# Reading an antibody interface on a Fic/DOC family protein

The target is a Fic/DOC family protein from Lachnospiraceae, and the sequence used here may be just one domain of it.

Target sequence: MPYQTFGGADLFPNIYDKAVRYLFGFATNQVFRDGNKRTAAITMLVFLHFNDIELDISSSELAQVTLDVANKKLTEEQVKQFLIKHTI

The binder is an antibody Fv, made of heavy-chain and light-chain variable domains.

Starting design: VH: QVQLQQSGAELAKPGASVNLSCKASGYTFTGYKIHWVKQRPGQGLEWIGYIRAKDGYISYNQQFKDKATLTADKSSSTAYMQLSRLTYEDSSVYYCARIGLGGDYSSYGLAVWGTGTTVTVSS VL: DVLMTQIPLSLPVSLGDQASISCRSSQNLDETYTSPLLEWYLQKPGQSPKLLIYKVSNRASGVPDRFSGSGSGTDFTLKISRVEAEDLGVYYCFQRVQDPSTFGSGTKLEIK

Predicted complex (target, then binder):
Amino acid sequence: MPYQTFGGADLFPNIYDKAVRYLFGFATNQVFRDGNKRTAAITMLVFLHFNDIELDISSSELAQVTLDVANKKLTEEQVKQFLIKHTI
Amino acid sequence: QVQLQQSGAELAKPGASVNLSCKASGYTFTGYKIHWVKQRPGQGLEWIGYIRAKDGYISYNQQFKDKATLTADKSSSTAYMQLSRLTYEDSSVYYCARIGLGGDYSSYGLAVWGTGTTVTVSS
Amino acid sequence: DVLMTQIPLSLPVSLGDQASISCRSSQNLDETYTSPLLEWYLQKPGQSPKLLIYKVSNRASGVPDRFSGSGSGTDFTLKISRVEAEDLGVYYCFQRVQDPSTFGSGTKLEIK
């Protein structure tokens, strides 16, 4: 996983990188078509929750993000910045 | 029950530094960003930045990155803002705030505010 | 940086009037997956700001239904259907869509 470093410290926490990888991995895996987008969104939200990160975005709104990930309309960096932006 | 309790008024000379505190209670401190906002006497609100209490990540308004240093102490549930090289233009009320979501809140905006700390820079 | 321009800067009213406050952003604030993070605050003299509206049109807890927000893109409006004495003060719009987050210049709602 690539890091960005400023002054010898990480600028982006590992938690968001892991969340993004989970969403991309789950969303692009076509094994479970029905409900897969909502399941991926909920899984990522649960991971973030156990790491004390809550978003101001609902699971239904995240399902649309998941759809766009599956359709290759979003990059990992775009999703990461979206999650950071919407962290309370 | 959720509260942000800010430190008392500061009187400082030009060139000095002050350290303002924002003590959180009634919630899990590491679950929220703490935002800081400046208001000069009789003027509007200016967003300074936030600190993510979980890991110390900071987003600054670039206007303030050489003026303000944001930190958080998880053990005391307290966010701090140090203002350096004070000038008369730094005389203001400084607020801390957090998003109102979580617990009994249903709001995604900054619903929880401290009462503000007045900093006066005077010779 | 996104400049938030509020109109009017001062809004004198009689109690019971409808009031309308405009906030225009220098850049489009639309978001693809959610309503924009566009908020309205009321600040009374000597007090901290109080959240009224979040995500353009959602009232915060405890805010009376005489307050409503609307808008999209670059144009946002706060309306008060019947102004009461407790509504007097300075209103600010605030965007958290693009860093740095920015406040509008403020609109003072005051008695004629």
């Amino acid at each position: 996983m690539p890091y960005q470093t400023f002054g010898g410290a990480d600028l982006f926490p590992n938690i968001y990188d892991k969340a993004v990888r989970y969403l991309f991995g789950f969303a692009t895996n076509q094994v479970f078509r029905d409900g897969n987008k909502r399941t991926a969104a909920i899984t990522m939200l649960v991971f973030l929750h156990f790491n004390d990160i809550e978003l101001d975005i609902s699971s239904s709104e995240l399902a649309q993000v998941t759809l766009d990930v599956a359709n290759k309309k979003l990059t990992e960096e775009q999703v990461k910045q979206f999650l950071i932006k919407h962290t309370i | 029950q959720v509260q942000l309790q800010q430190s008392g008024a500061e009187l400082a000379k030009p060139g000095a530094s002050v350290n303002l505190s924002c003590k959180a209670s009634g919630y899990t401190f590491t679950g929220y960003k703490i935002h800081w906002v400046k208001q000069r006497p009789g003027q509007g609100l200016e967003w300074i930045g936030y600190i993510r209490a979980k890991d110390g990540y900071i987003s600054y308004n670039q206007q303030f990155k050489d003026k303000a240093t944001l930190t958080a102490d998880k053990s005391s549930s307290t966010a701090y803002m140090q203002l350096s090289r004070l000038t008369y233009e730094d005389s203001s009320v400084y607020y801390c705030a957090r998003i109102g979501l979580g617990g009994d809140y249903s709001s995604y905006g900054l619903a929880v505010w401290g009462t503000g700390t007045t900093v006066t820079v005077s010779s | 940086d996104v400049l938030m321009t509020q109109i009017p800067l001062s809004l004198p009213v009689s109690l019971g009037d409808q009031a309308s406050i405009s906030c225009r952003s220098s850049q489009n604030l639309d978001e693809t997956y959610t309503s924009p993070l566009l908020e309205w605050y009321l600040q009374k003299p000597g007090q901290s700001p109080k959240l009224l509206i979040y995500k353009v049109s959602n009232r915060a807890s405890g805010v009376p239904d005489r307050f409503s927000g609307s808008g999209s893109g670059t144009d946002f409006t706060l309306k008060i259907s019947r102004v009461e004495a407790e509504d007097l003060g300075v209103y600010y719009c605030f965007q958290r869509v693009q860093d740095p987050s920015t406040f509008g210049s403020g609109t003072k709602l005051e008695i004629k």

The site lies mainly in the latter half of the target. It takes in an acid-rich loop from D52 to I57, helical surfaces around E61 to D68 and K80 to H86, and the closing residues T87 and I88. Numbering runs sequentially along each chain and follows no antibody scheme.

None of these binders has been made or assayed, so every structure and outcome is a computed prediction. Each variant is built on, and compared with, the best design so far, called the template.

## 1. What happens when heavy-chain G31S and Y57P are combined with light-chain Y33Q?

The variant is a poorer predicted binder. In the template, heavy-chain G31 grazes target D52 and I88, and heavy-chain Y57 has no stable partner. Light-chain Y33, in CDR-L1, lies against target Q64, V65, D68, L74 and F82 and hydrogen-bonds to D68. Losing that ring is a plausible cost, but the variant cannot be placed reliably and the three swaps cannot be separated.

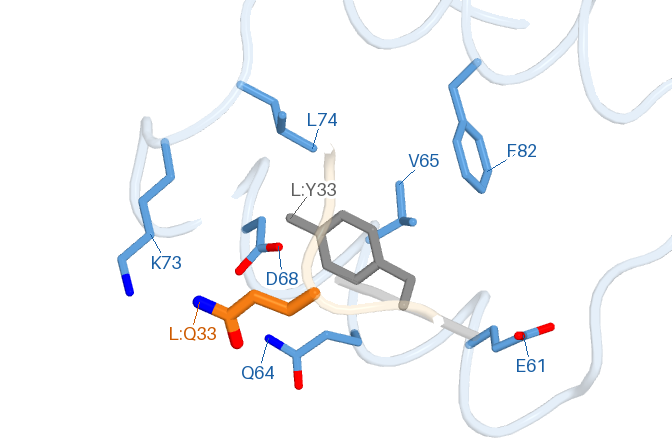
Light-chain Y33Q near target Q64, V65, D68 and F82, with the old side chain gray, the new one orange and target residues blue. In every panel, a dashed line is a polar contact in that particular model; the description keeps to bonds found in a majority of the models.

## 2. How do heavy-chain Y32H and K33N fare alongside light-chain Y33H?

They come out far behind in the prediction. In CDR-H1, Y32 originally rests on target I88, while K33 hydrogen-bonds to the backbone of target I84, T87 and I88. Asparagine has less reach than lysine, and histidine offers less nonpolar surface than tyrosine. Both chains may lose their hold at once, though without a dependable pose the details are unknown.

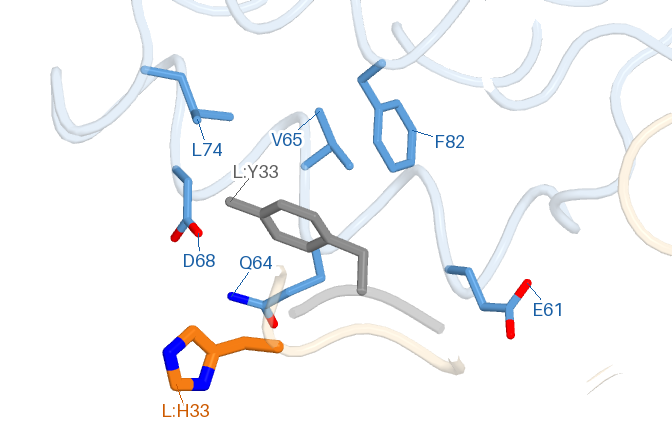
Light-chain Y33H, laid onto the template's pose, near target Q64, V65, D68 and F82.

## 3. What does light-chain Y33I do on its own?

It is predicted to be deleterious. Isoleucine is hydrophobic, but it has neither a flat ring to spread over target V65 and F82 nor a hydroxyl for D68. The variant's placement is uncertain, so its contacts cannot be read, but the result suggests that this patch needs more than a nonpolar side chain.

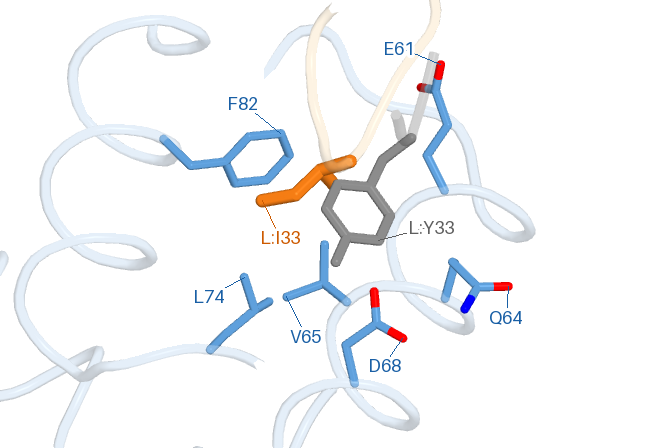
Light-chain Y33I beside target V65, D68, L74 and F82.

## 4. Does heavy-chain Y57F make a difference?

The swap is predicted to be neutral, and the template stays. Neither tyrosine nor phenylalanine at this CDR-H2 position keeps a consistent contact with the target. The deleted hydroxyl apparently has little to do in this pose.

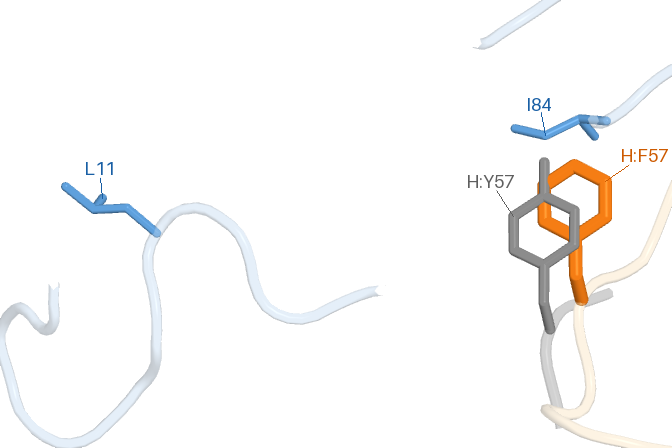
Heavy-chain Y57F with target L11 and I84.

## 5. What is the effect of heavy-chain G31K, in CDR-H1?

The variant comes out about level in the prediction and is not kept. Glycine only brushes target D52 and I88, whereas lysine lies against D52. The charges are complementary, yet no salt bridge appears. An added contact from a flexible side chain need not improve a design.

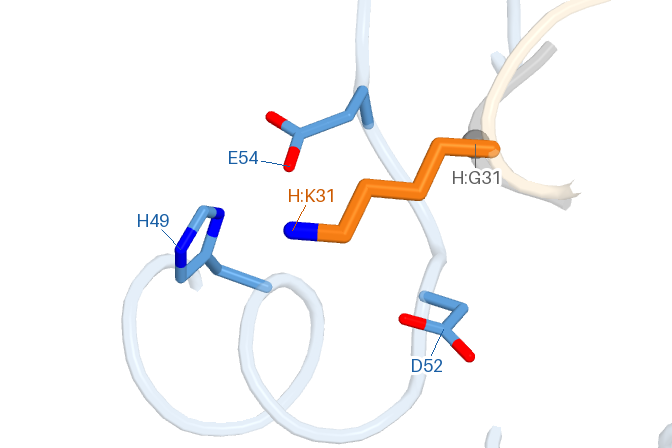
Heavy-chain G31K near target H49, D52 and E54.

## 6. How does light-chain Y33F compare with the template?

It comes out behind in the prediction. Phenylalanine keeps the ring and drops only the hydroxyl that bonds to target D68. The model gives no trustworthy pose, but so small a chemical change points to that hydrogen bond as part of tyrosine's value here.

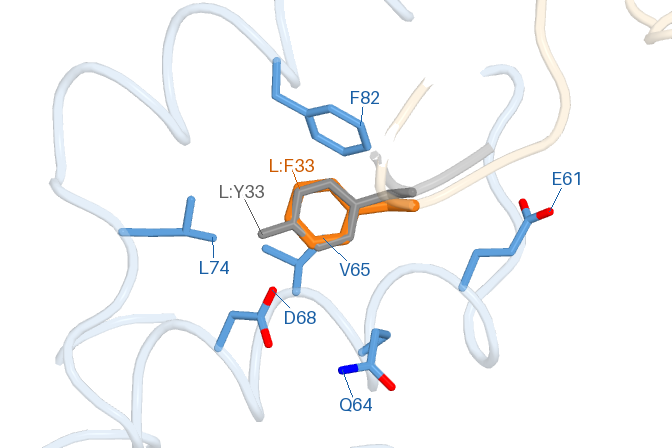
Light-chain Y33F beside target Q64, V65, D68 and F82.

## 7. What follows from light-chain Y33K?

The swap is computed to be strongly unfavorable. Lysine could in principle pair with target D68, but it would also bring a charge to the nonpolar V65, L74 and F82 while removing the ring that covers them. That mismatch is an inference, since the variant finds no reliable placement.

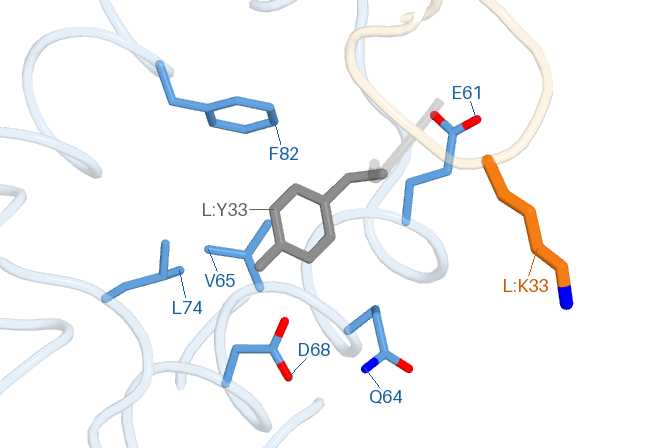
Light-chain Y33K, laid onto the template's pose, near target V65, D68, L74 and F82.

## 8. What comes of heavy-chain K54N, in CDR-H2?

This variant is a better predicted binder and becomes the template. Lysine makes glancing contact with target I15, N51 and D52, and the shorter, uncharged asparagine just reaches N51 and D52. No new bond appears, so the contacts do not explain the gain.

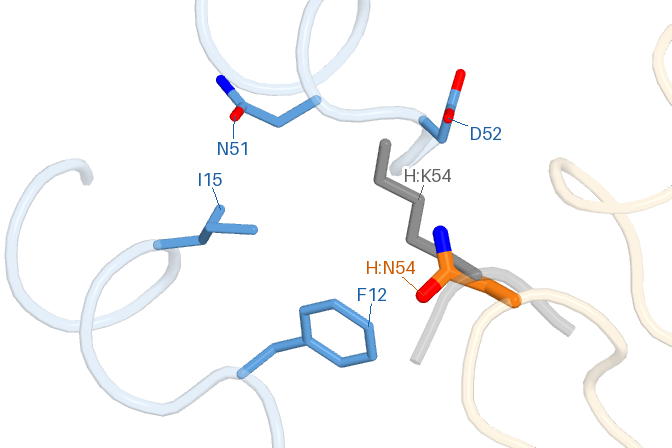
Heavy-chain K54N near target I15, N51 and D52.

## 9. What if heavy-chain D55A and I99L are joined by light-chain Y33F?

The combination is predicted to be strongly deleterious. Heavy-chain A55 gives up the aspartate's faint contacts with target A9 and L11, while heavy-chain L99 rests on target I88 as isoleucine did. Light-chain F33 covers the same patch as tyrosine but cannot bond to target D68.

The pose moves, and heavy-chain R52 gains a hydrogen bond to the backbone of target D52 and contact with T87, without rescuing the variant. Y33F is unfavorable alone, but its share of this larger drop is unknown.

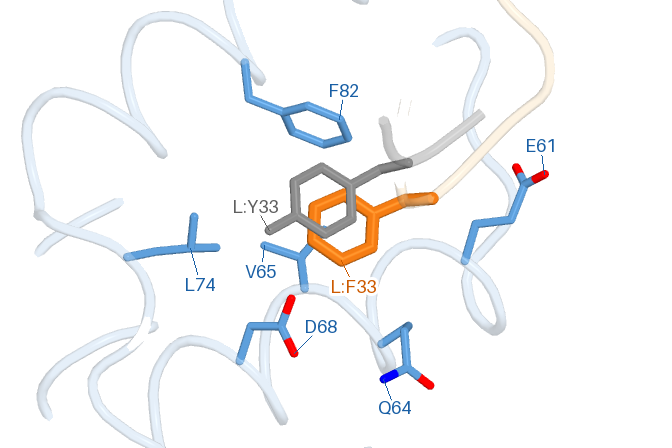
Light-chain Y33F with target Q64, V65, D68, L74 and F82.

## 10. How does heavy-chain Y108I, in CDR-H3, turn out?

It is computed to be unfavorable. Isoleucine still sits against target D56, as tyrosine does, but the binder shifts position. A broad ring with a polar tip may suit this acidic loop better than a compact, branched hydrocarbon.

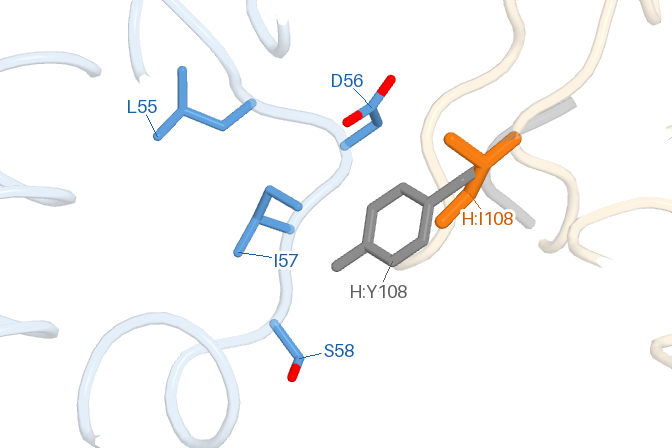
Heavy-chain Y108I beside target L55, D56, I57 and S58.

## 11. And what about heavy-chain Y32V?

The predicted effect is neutral, leaving the template unchanged. The pose adjusts, and valine takes over tyrosine's contact with target I88. A small nonpolar side chain seems sufficient against this isoleucine, so not every interface tyrosine depends on its ring.

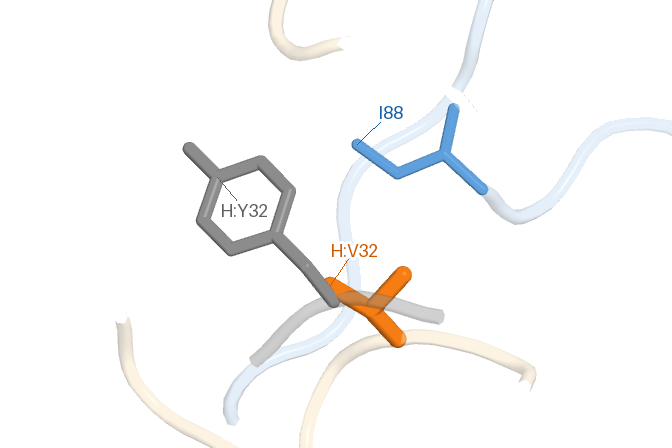
Heavy-chain Y32V next to target I88.

## 12. What do heavy-chain Y32F, N54S and Y108P do together?

They make a poorer predicted binder. In a shifted pose, F32 still meets target I88 and P108 still meets target D56, while S54 skims target D52 and no longer reaches N51. Proline removes a ring and constrains the CDR-H3 backbone, making it a reasonable suspect, but none of these swaps is tested alone.

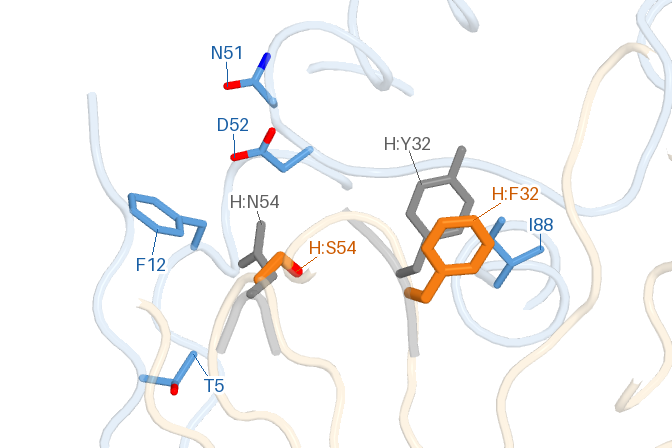
Heavy-chain N54S and Y32F with target N51, D52 and I88.

## 13. Where does heavy-chain D55L leave the design?

It comes out ahead in the prediction and is carried forward. Aspartate only grazes target A9 and L11, whereas leucine settles against target I53, a natural hydrophobic partner. As the pose changes, heavy-chain R52 gains a hydrogen bond to the backbone of target D52 and contact with T87.

The same R52 contacts arise in the alanine-bearing variant 9, so they do not require leucine. Reaching I53 may be what leucine adds.

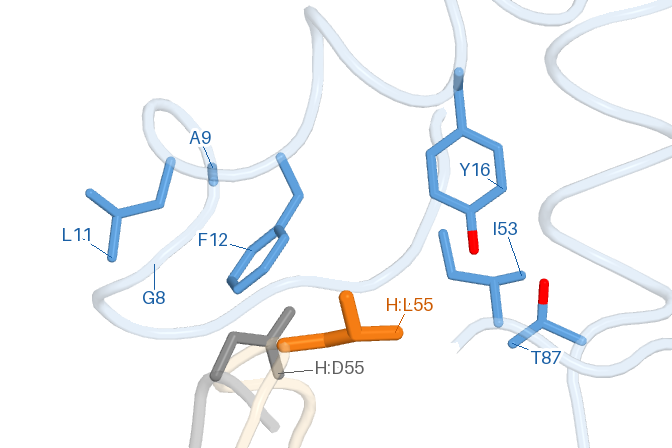
Heavy-chain D55L near target A9, L11, I53 and T87.

## 14. What results from light-chain Y33M?

The swap is predicted to be deleterious. Methionine keeps contact with target V65, L74 and F82 and adds Q78, but loses Q64 and D68, hydrogen bond included. Neighboring light-chain T34 trades target I57 for F82, and heavy-chain Y57 picks up target F12. Methionine seems to serve the nonpolar part of the patch while leaving its polar edge unmet.

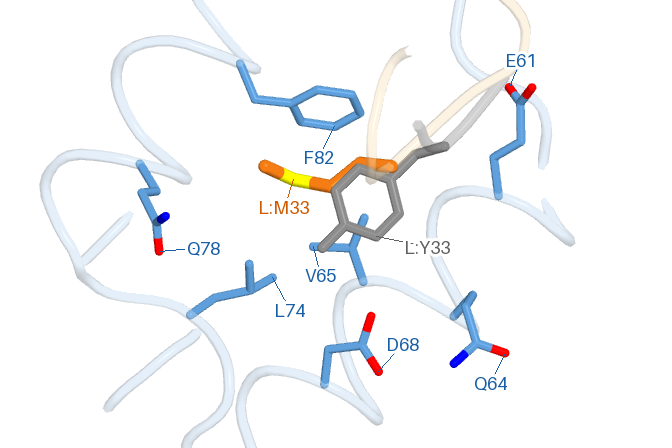
Light-chain Y33M among target V65, D68, L74, Q78 and F82.

## 15. How does the design respond to heavy-chain Y108D?

It falls behind in the prediction. The contact with target D56 persists, but now sets one acidic residue against another. Repulsion may contribute, although uncharged isoleucine is also unfavorable here, so loss of the tyrosine is the simpler shared explanation.

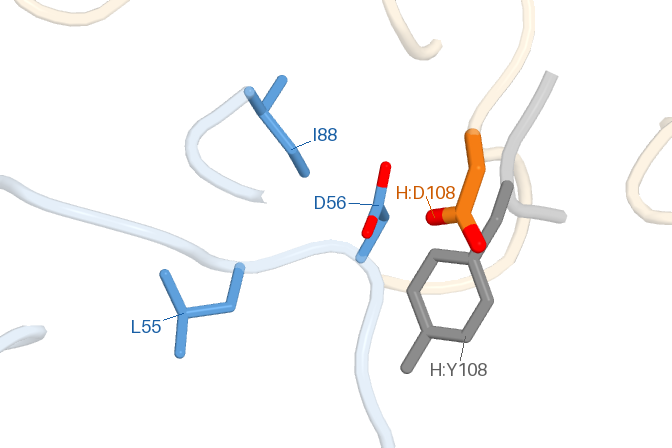
Heavy-chain Y108D near target L55, D56 and I88.

## 16. What is the outcome of light-chain T34D, in CDR-L1?

The variant is a much poorer predicted binder. Threonine rests on target I57 and hydrogen-bonds to E61. Aspartate keeps the I57 contact but puts a negative charge close to E61, which also loses its salt bridge with light-chain K55. Repulsion probably disrupts this polar cluster, and a hydrogen bond gained between heavy-chain K33 and the backbone of target I84 does not compensate.

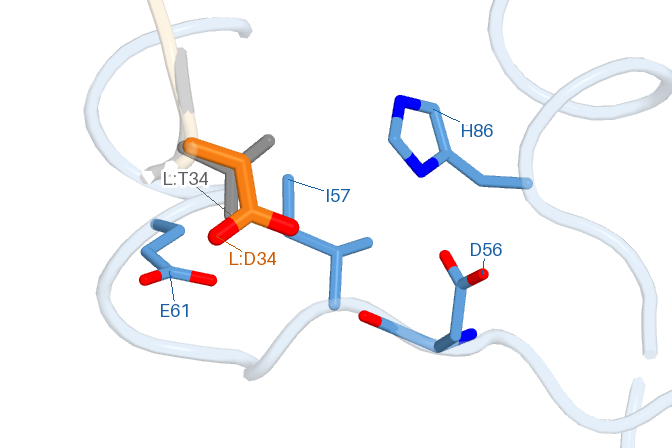
Heavy on acidic neighbors, this view shows light-chain T34D with target D56, I57 and E61.

## 17. What happens when heavy-chain L55E and L101S are combined with light-chain T32K?

The combination is computed to be favorable and becomes the template. Light-chain K32 forms a salt bridge with target D68, where threonine had no lasting contact. Heavy-chain E55 exchanges leucine's packing on target I53 for light contact with D10, Y16 and I53. Heavy-chain S101 brushes target E54 and I88, whereas L101 has no stable partner in the preceding template.

The pose shifts. Target E54 gains hydrogen bonds from heavy-chain Y108 and the backbone of heavy-chain G102, and heavy-chain K33 bonds to the backbone of target I84. Light-chain Y33 leaves target L74, and the salt bridges from light-chain K55 to target E61 and light-chain R96 to target D56 disappear. The new charge pair and E54 bonds may outweigh these losses, but no single swap can be credited.

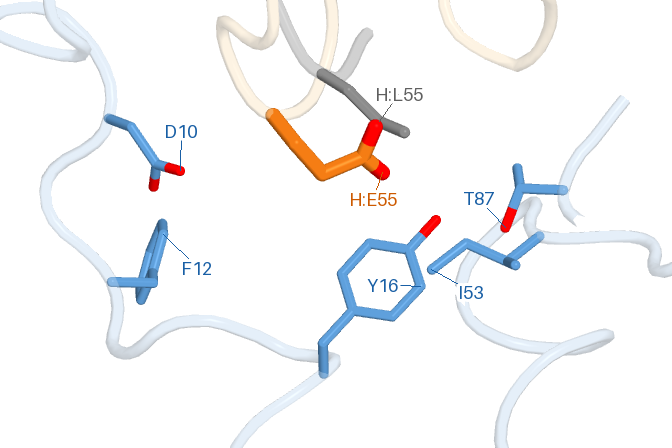
Heavy-chain L55E near target D10, Y16 and I53.

## What this target wants from a binder

Variant 17 is the best design overall, a far better predicted binder than the start, with a confidently modelled interface. It carries heavy-chain K54N, D55E and L101S and light-chain T32K.

Final design: VH: QVQLQQSGAELAKPGASVNLSCKASGYTFTGYKIHWVKQRPGQGLEWIGYIRANEGYISYNQQFKDKATLTADKSSSTAYMQLSRLTYEDSSVYYCARIGSGGDYSSYGLAVWGTGTTVTVSS VL: DVLMTQIPLSLPVSLGDQASISCRSSQNLDEKYTSPLLEWYLQKPGQSPKLLIYKVSNRASGVPDRFSGSGSGTDFTLKISRVEAEDLGVYYCFQRVQDPSTFGSGTKLEIK

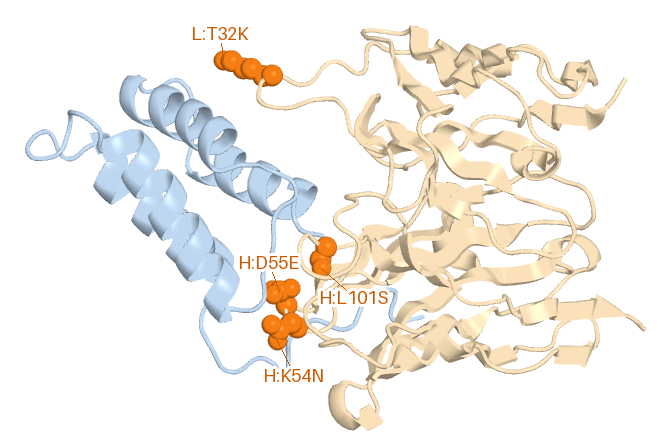
The final complex, with the target pale blue, the binder pale orange and side chains that differ from the start as orange spheres.

The predictions most clearly favor tyrosine at light-chain 33, with its ring over target V65 and F82 and its hydroxyl at D68. Beside it, they favor a small, uncharged hydrogen-bonding residue such as light-chain T34 facing target E61. The best model also pairs light-chain K32 with target D68, light-chain K55 with target D56, and light-chain E31 with target K85 and H86.

On the heavy chain, the predictions favor tyrosine at 108, which finally spans target E54, D56 and I88. The target's tail is held by backbone hydrogen bonds from heavy-chain K33 and nonpolar packing from heavy-chain 32 and I99, with valine about as good as tyrosine at 32. Heavy-chain 54 prefers asparagine to lysine, while heavy-chain 55 accommodates leucine or, in combination, glutamate near target I53.

The predictions argue against replacing light-chain Y33 or heavy-chain Y108, and against placing an acidic side chain directly beside target E61 or D56.